The binder covers a largely nonpolar patch on an NlpC/P60 domain-containing protein from Pseudonocardiaceae. The patch is formed by one face of a helix and the neighbouring strands, with charged residues around its rim.

Target sequence: MTTARTAGRLIGRAEIVERACTWLRDSVPYGQAKFHANEHGIYRADCSGFVSMAWGLPGKPEDRHGGLDTPGLAGVSTPIRREELRAGDIVIRTDGTNLTRHVVIFAAWAEEQGRYWSYEQAGGYRTRLRVIEYPYDSAAELYVPRRYASVLDQHP

Starting minibinder, 93 residues: SKLKKEIIKVLKYFEEFFIYYMMYDSAKKMGLDDKEAFGELKKALKKLFKVFKKFMKKNSSSDVKLIAKYLLEKIAKYFGFDSADELIKEIEK

This is the structural model for those sequences.
């Protein structure tokens, strides 16, 4: 558990994806010390800043860091099984340092078994949509699926 | 109420359709091979239509039909179609 400084609002899965698409639209370059501002607020331009933005967690100025870091995202989410992944959930690696941690937003399973469409803010790239071999391209055994605690699901 | 539950079901399929539409649109804008994404979008839209037809059949009052038509028109406009009829034509190709 990392921080208790932020608690997000309820947010629907279509809104999470719509928010993620705005950084794709803006072609946001990756940066751990940079911020991106658009109609959804001001967030750190790295992988966890992108997820913080998509989930509607506080950005600047309420969170001076512009979103949670990767362990912080684990702290506001619950583990799920791979079969439970739905649009807006994440696949996340929390171990190590800011050079090893990573997180992507799951969009949908691809037609080819074992692959999925993802929205991603990764080093060396601008915001992108790409197809990934589940769970991830590298260090796969360290990535796990998680669900934002305040996602609004319409199945009562 | 049962009507409320049926409306929520339709909205759930609309949410799924909207998510696949955004993925298709994203793939197209990035110059990726969007054929697979379009295939998933078509599947989601066919499911939505099936549920919508069932909803309309069960809920035949003029008020329910007006609400249903209004929602379909809003969907069409949101995705850049001039009308629900144009959206329907596109998905039936």
């Amino acid at each position: 558990m990392t921080t208790a400084r932020t608690a997000g609002r309820l947010i629907g899965r279509a809104e999470i994806v719509e928010r993620a698409c705005t950084w794709l639209r803006d072609s946001v370059p990756y940066g751990q010390a940079k911020f991106h501002a658009n109609e959804h607020g001001i967030y750190r331009a790295d992988c966890s800043g992108f997820v913080s933005m998509a989930w509607g967690l506080p950005g600047k100025p309420e969170d001076r860091h512009g979103g949670l870091d990767t362990p912080g995202l684990a702290g506001v989410s619950t583990p799920i099984r791979r079969e439970e992944l739905r649009a807006g959930d994440i696949v996340i690696r929390t171990d190590g340092t800011n050079l090893t941690r990573h997180v992507v937003i799951f969009a949908a399973w691809a037609e080819e078994q074992g692959r999925y469409w993802s929205y991603e803010q990764a080093g060396g790239y601008r915001t992108r949509l790409r197809v990934i071999e589940y769970p991830y391209d590298s260090a796969a055994e360290l990535y796990v699926p998680r669900r934002y605690a305040s996602v609004l699901d319409q199945h009562p | 109420s049962k009507l409320k539950k049926e409306i929520i079901k339709v909205l759930k399929y609309f949410e799924e359709f909207f998510i696949y539409y955004m993925m298709y649109d994203s793939a197209k804008k990035m110059g990726l091979d969007d054929k697979e994404a379009f295939g998933e979008l078509k599947k989601a839209l066919k499911k939505l239509f099936k549920v919508f037809k069932k909803f309309m059949k069960k809920n035949s009052s003029s008020d329910v039909k007006l609400i249903a038509k209004y929602l379909l028109e809003k969907i069409a406009k949101y995705f850049g179609f001039d009308s629900a009829d144009e959206l329907i034509k596109e998905i039936e190709k």

In the starting model, binder helix 1 lays Phe18, Ile19 and Met22 against the target helix, and Met23 against the target strands at Ala108, Trp117 and Leu129. Binder helix 2 reaches the target's Glu111 loop through Glu36. Each step makes one or more substitutions in the parent, the best design up to that point, and is compared with it. All structures and outcomes here are computed, and none rests on a binding measurement.

## Step 1: Y78F

Y78F is expected to enhance affinity and is carried forward. The substitution removes a hydroxyl from helix 3, where neither tyrosine nor phenylalanine keeps in touch with the target. Elsewhere, binder Met30 loses its contact with target Leu129. The contacts do not explain the gain.

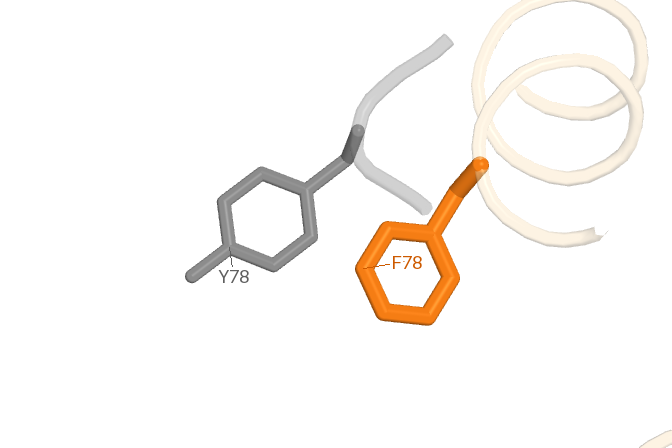
Y78F with the old binder overlaid on the new pose, the old side chain gray and the new orange; target residues, blue in other close-ups, are too distant to draw. Each close-up shows one of several predicted models, with close polar atoms joined by dashes; the text goes by what most predictions agree on, which may be fewer bonds.

## Step 2: I19T+M22L+L32E

Predicted affinity is far lower with I19T+M22L+L32E, and the parent stays. In the parent, Ile19 lies against target Arg13, Ala14, Val17 and Ala87, Met22 against Ala14, Val17 and Glu18, and the loop residue Leu32 against Leu129. The variant cannot be placed reliably, so its contacts are unknown. Putting a polar threonine and a charged glutamate into nonpolar contacts is a plausible cost, but no single substitution can be blamed.

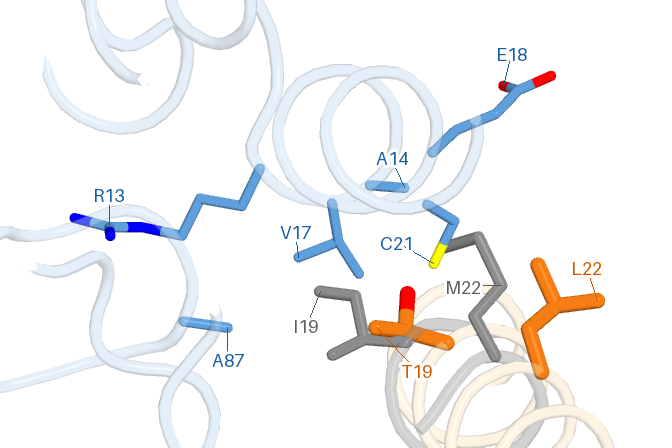
I19T and M22L overlaid on the parent's pose, with target Arg13, Ala14, Val17, Glu18, Cys21 and Ala87.

## Step 3: E40Q

E40Q is predicted to stabilize the complex and gives the new parent. Glu40, on helix 2, has no lasting partner on the target. Gln40 hydrogen-bonds to the backbone of target Trp109 and to Trp117, and rests against Glu111. An amide can both donate and accept hydrogen bonds, and it probably approaches this acidic loop more easily than a carboxylate does. Binder Lys12 also gains a contact with target Pro156.

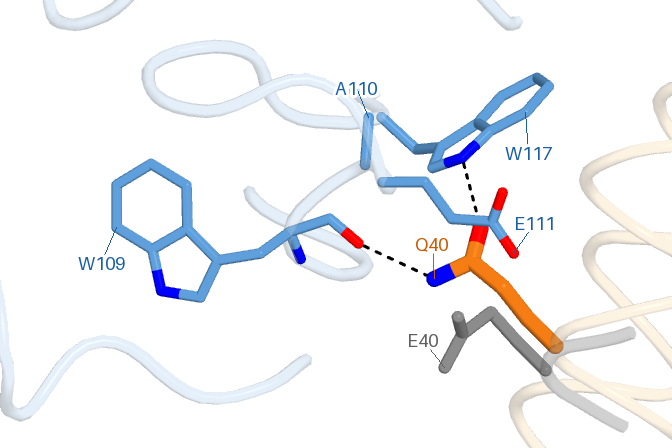
E40Q beside target Trp109, Ala110, Glu111 and Trp117.

## Step 4: K12E+E15L+M23I

The K12E+E15L+M23I variant is a better predicted binder, and all three helix 1 substitutions are kept. Lys12 touches the target's tail from Gln154 to Pro156, a contact that Glu12 gives up. Leu15 trades the glutamate's hydrogen bond to the target Arg13 backbone for packing against that residue, and still meets Ala14. Ile23 retains the methionine's contacts with target Trp117 and Leu129 while exchanging Ala108 for Ala107.

Nearby, binder Tyr20 gains a hydrogen bond to the target Trp109 backbone, and Phe18 and Met22 gain contacts with target Ala14 and Cys21, respectively. Binder Ile19 leaves target Arg13 and Ala14, and Met22 also leaves Ala14. The helix may fit the nonpolar surface better overall, although the substitutions cannot be credited separately here.

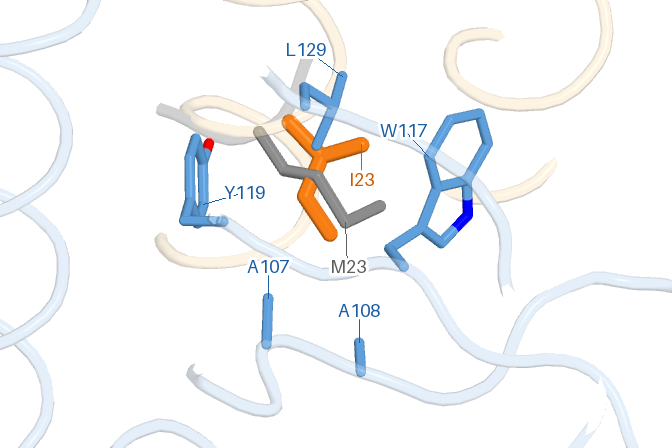
M23I among target Ala107, Ala108, Trp117, Tyr119 and Leu129.

## Step 5: F18W+Y20K+A27L

F18W+Y20K+A27L is expected to reduce affinity sharply and is discarded. On helix 1, Trp18 only grazes target Ala14 and Glu18, whereas Phe18 rests on Ala14. Lys20 still meets target Ala108 but lacks the tyrosine's hydrogen bond to Trp109. Leu27 presses against target Trp117 and Leu129, where alanine scarcely reaches Leu129. Binder Met22 and Ser26 both lose their hydrogen bonds to target Tyr119, which suggests that added bulk displaces the helix, though the cause is not isolated.

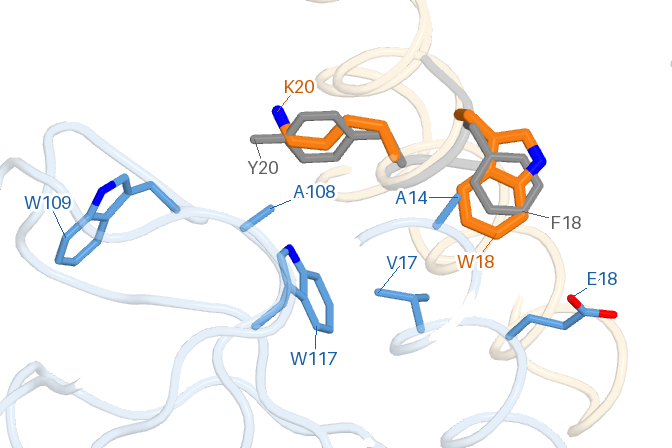
Y20K and F18W with target Ala14, Val17, Glu18, Ala108, Trp109 and Trp117.

## Step 6: F17Q

F17Q gives a much poorer predicted binder and is not retained. Phe17 sits on helix 1 without any persistent target contact, yet the glutamine variant has no dependable modelled position on the target. Interface contacts therefore offer no explanation. The ring may support the binder's own fold in a way that a polar amide cannot.

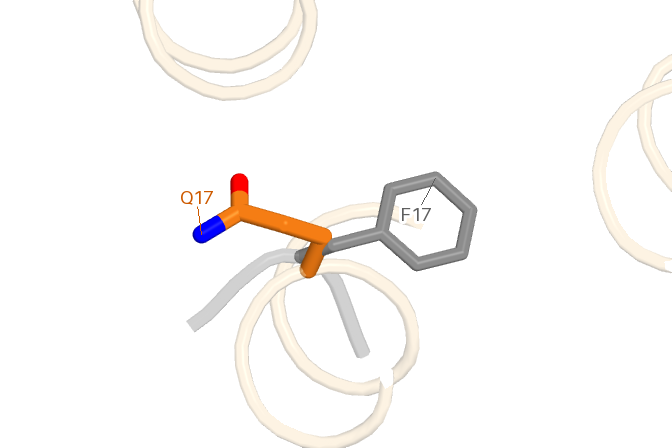
F17Q overlaid on the parent's pose, with no target residue near enough to draw.

## Step 7: F18K

With F18K, predicted affinity is essentially unchanged, so the parent stands. Phe18 lies against target Ala14, which Lys18 only brushes. Since that packing can be weakened without a clear cost, the aromatic ring seems to contribute little.

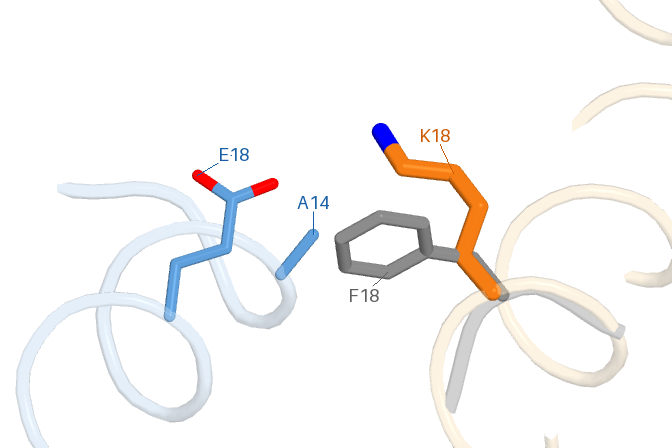
F18K next to target Ala14 and Glu18.

## Step 8: E36D

E36D neither stabilizes nor destabilizes the predicted complex appreciably, and Glu36 remains. The glutamate, on helix 2, hydrogen-bonds to the backbone of target Glu111 and lies against Glu111 and Trp117. Aspartate, shorter by a methylene, keeps only a faint contact with Trp117. The longer side chain's interactions thus appear dispensable, perhaps because they also hold a negative charge near an acidic loop.

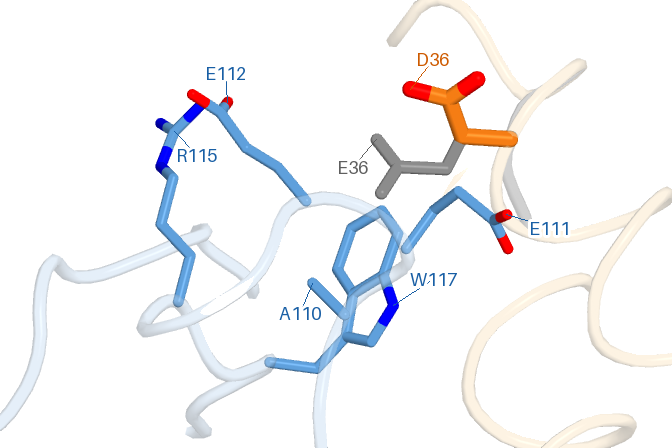
E36D with target Ala110, Glu111, Glu112, Arg115 and Trp117.

## Step 9: A37F

A37F is predicted to destabilize the complex greatly and is rejected. Both alanine and phenylalanine at this helix 2 position contact target Trp117. With the larger residue, however, binder Glu36 loses its packing against Trp117 and Gln40 loses its hydrogen bond to it. The methyl group probably permits a close approach that a phenyl ring obstructs.

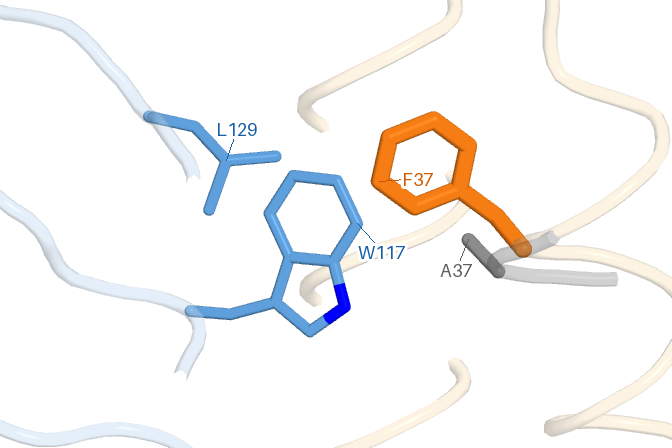
A37F beside target Trp117 and Leu129.

## Step 10: Y20H

The Y20H variant is about as good a predicted binder as the parent and does not replace it. Tyr20 rests on target Ala108 and hydrogen-bonds to the Trp109 backbone, while the smaller histidine makes only glancing contact with either. That hydrogen bond seems to matter little, so its loss alone is unlikely to explain step 5.

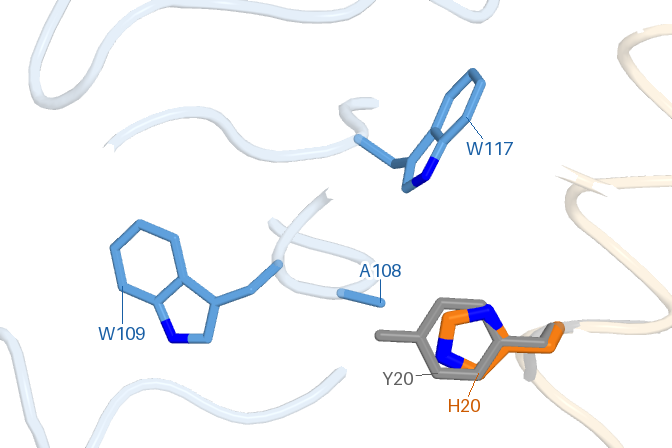
Y20H with target Ala108, Trp109 and Trp117.

## Step 11: G39R

G39R has little effect on predicted affinity and is not adopted. Gly39, on helix 2, makes no sustained target contact, whereas Arg39 forms a salt bridge with target Glu111. Binder Lys43 loses its own bridge to that glutamate, and the like charges of binder Glu36 and target Glu111 come close. The new ion pair apparently just replaces an existing one.

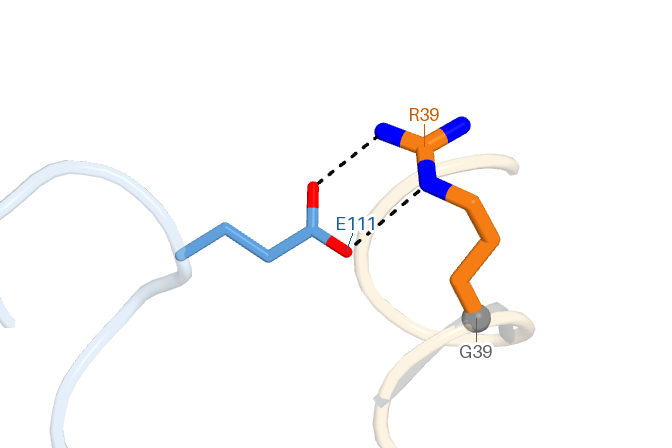
G39R and target Glu111.

## Step 12: K43R

Expected affinity stays level with K43R, and the parent keeps its lysine. Either residue forms a salt bridge from helix 2 to target Glu111. The charge pairing is preserved, and the broader guanidinium group seems to add nothing to it.

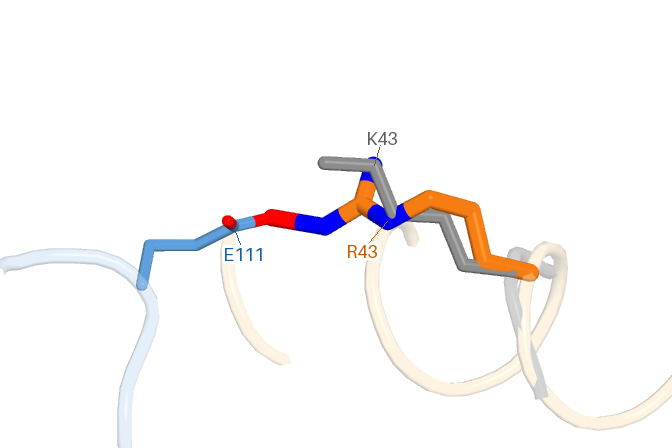
K43R and target Glu111.

## Step 13: M30E

M30E leaves the modelled complex about equally stable and is not carried forward. At the end of helix 1, Met30 lies against target Leu24, Arg128 and Leu129. Glu30 keeps the Leu24 contact and forms a salt bridge with target Arg126. On this mixed nonpolar and basic edge, an ion pair may compensate for the lost packing.

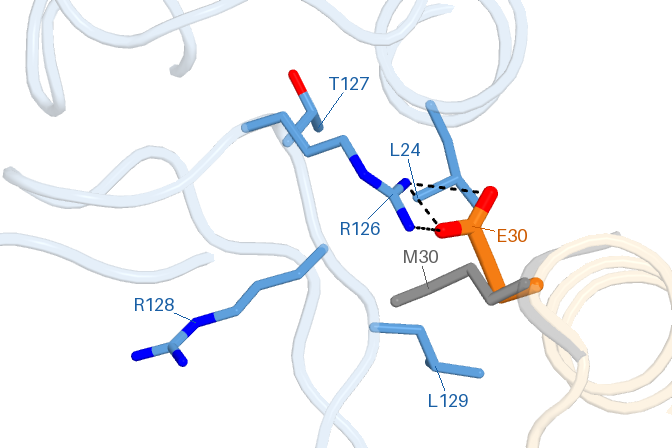
M30E among target Leu24, Arg126, Thr127, Arg128 and Leu129.

## Step 14: F18K+Y20H+M22L

F18K+Y20H+M22L yields a comparable predicted binder, leaving the parent in place. Lys18 here keeps the phenylalanine's contact with target Ala14 and adds a salt bridge to Glu18. His20 again only skims target Ala108 and Trp109. Leu22 preserves the methionine's packing against target Val17 and Cys21 and its backbone hydrogen bond to Tyr119, and also touches Glu18. Tolerance of leucine here points toward I19T or L32E as the liability in step 2, although the backgrounds differ.

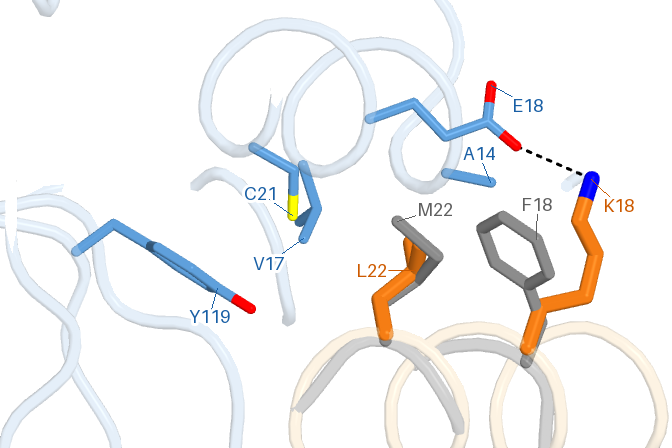
M22L and F18K with target Ala14, Val17, Glu18, Cys21 and Tyr119.

## Step 15: L15E+Y20H+G39R

Predicted affinity hardly moves with L15E+Y20H+G39R, and the parent is retained. Glu15 makes only marginal contact with target Arg13 and Ala14, where leucine packs, and His20 just reaches Ala108 without the tyrosine's hydrogen bond. Unlike glycine, Arg39 touches and pairs with target Glu111, which again lies near binder Glu36. Binder Ile19 and Met22 regain contact with target Ala14, possibly offsetting the losses. Leucine at position 15 is evidently not essential in this combination.

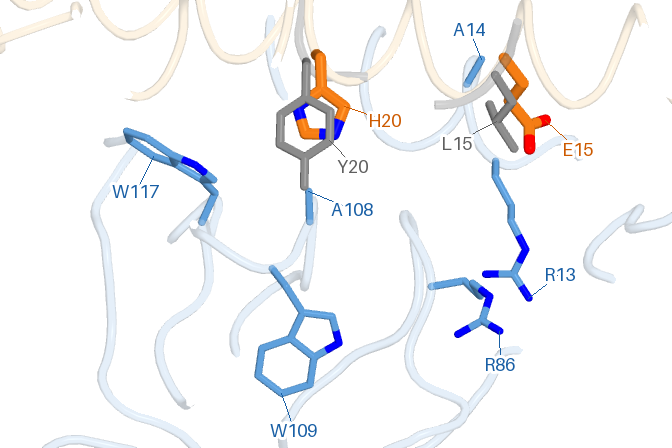
L15E and Y20H with target Arg13, Ala14, Arg86, Ala108, Trp109 and Trp117.

## Step 16: A27T+E36A+Q40H

A27T+E36A+Q40H is expected to reduce affinity severely and is dropped. In the parent, Ala27 lies at the fringe of target Leu129, Glu36 hydrogen-bonds to the target Glu111 backbone, and Gln40 to target Trp109 and Trp117. The variant's placement is too uncertain to assign contacts. Alanine cannot make the glutamate's side-chain bond, histidine may not reproduce the amide's geometry, and threonine adds bulk at position 27. Any of these could contribute.

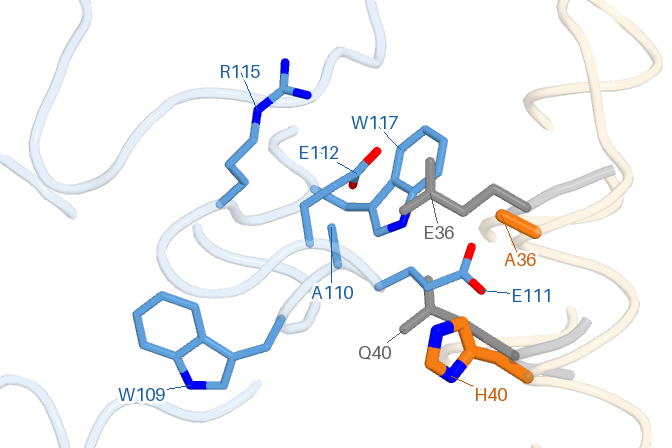
Q40H and E36A near target Trp109, Ala110, Glu111, Glu112, Arg115 and Trp117.

## The resulting design and the target's preferences

The best design is the one reached in step 4, K12E+E15L+M23I+E40Q+Y78F relative to the start. Its predicted affinity is far higher than that of the starting design, and its interface is modelled with confidence.

Final sequence: SKLKKEIIKVLEYFLEFFIYYMIYDSAKKMGLDDKEAFGQLKKALKKLFKVFKKFMKKNSSSDVKLIAKYLLEKIAKFFGFDSADELIKEIEK

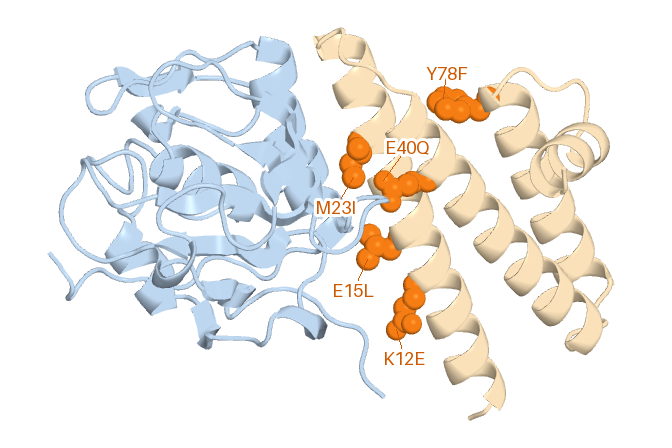
The whole final complex, with the target pale blue, the binder pale orange and the side chains that differ from the start as orange spheres.

The predictions favor a binder whose helix 1 presents medium-sized nonpolar side chains to the middle of the patch: Ile19 against target Val17, Ala87 and Ala107, methionine or leucine at 22 against Val17 and Cys21, and Ile23 against Ala107, Trp117 and Leu129. Binder Ser26 and the backbone at 22 add hydrogen bonds to target Tyr119. These preferences are inferred from contacts and combined substitutions. Single substitutions give firmer support on helix 2, favoring a neutral amide over a carboxylate at 40 and a small residue at 37, both facing target Trp117.

The periphery is more permissive. Binder positions 15, 18, 20, 30 and 36 each accept at least one polar or charged alternative with little predicted change. Lysine or arginine at 43 pairs with target Glu111, and a further cation at 39 brings no clear benefit. Away from the interface, phenylalanine is favored at binder positions 17 and 78. The predictions argue against a bulky ring at 37 and glutamine at 17 and, less certainly, against polar residues at 19 and 32, enlarging Ala27, or replacing Glu36 and Gln40 together.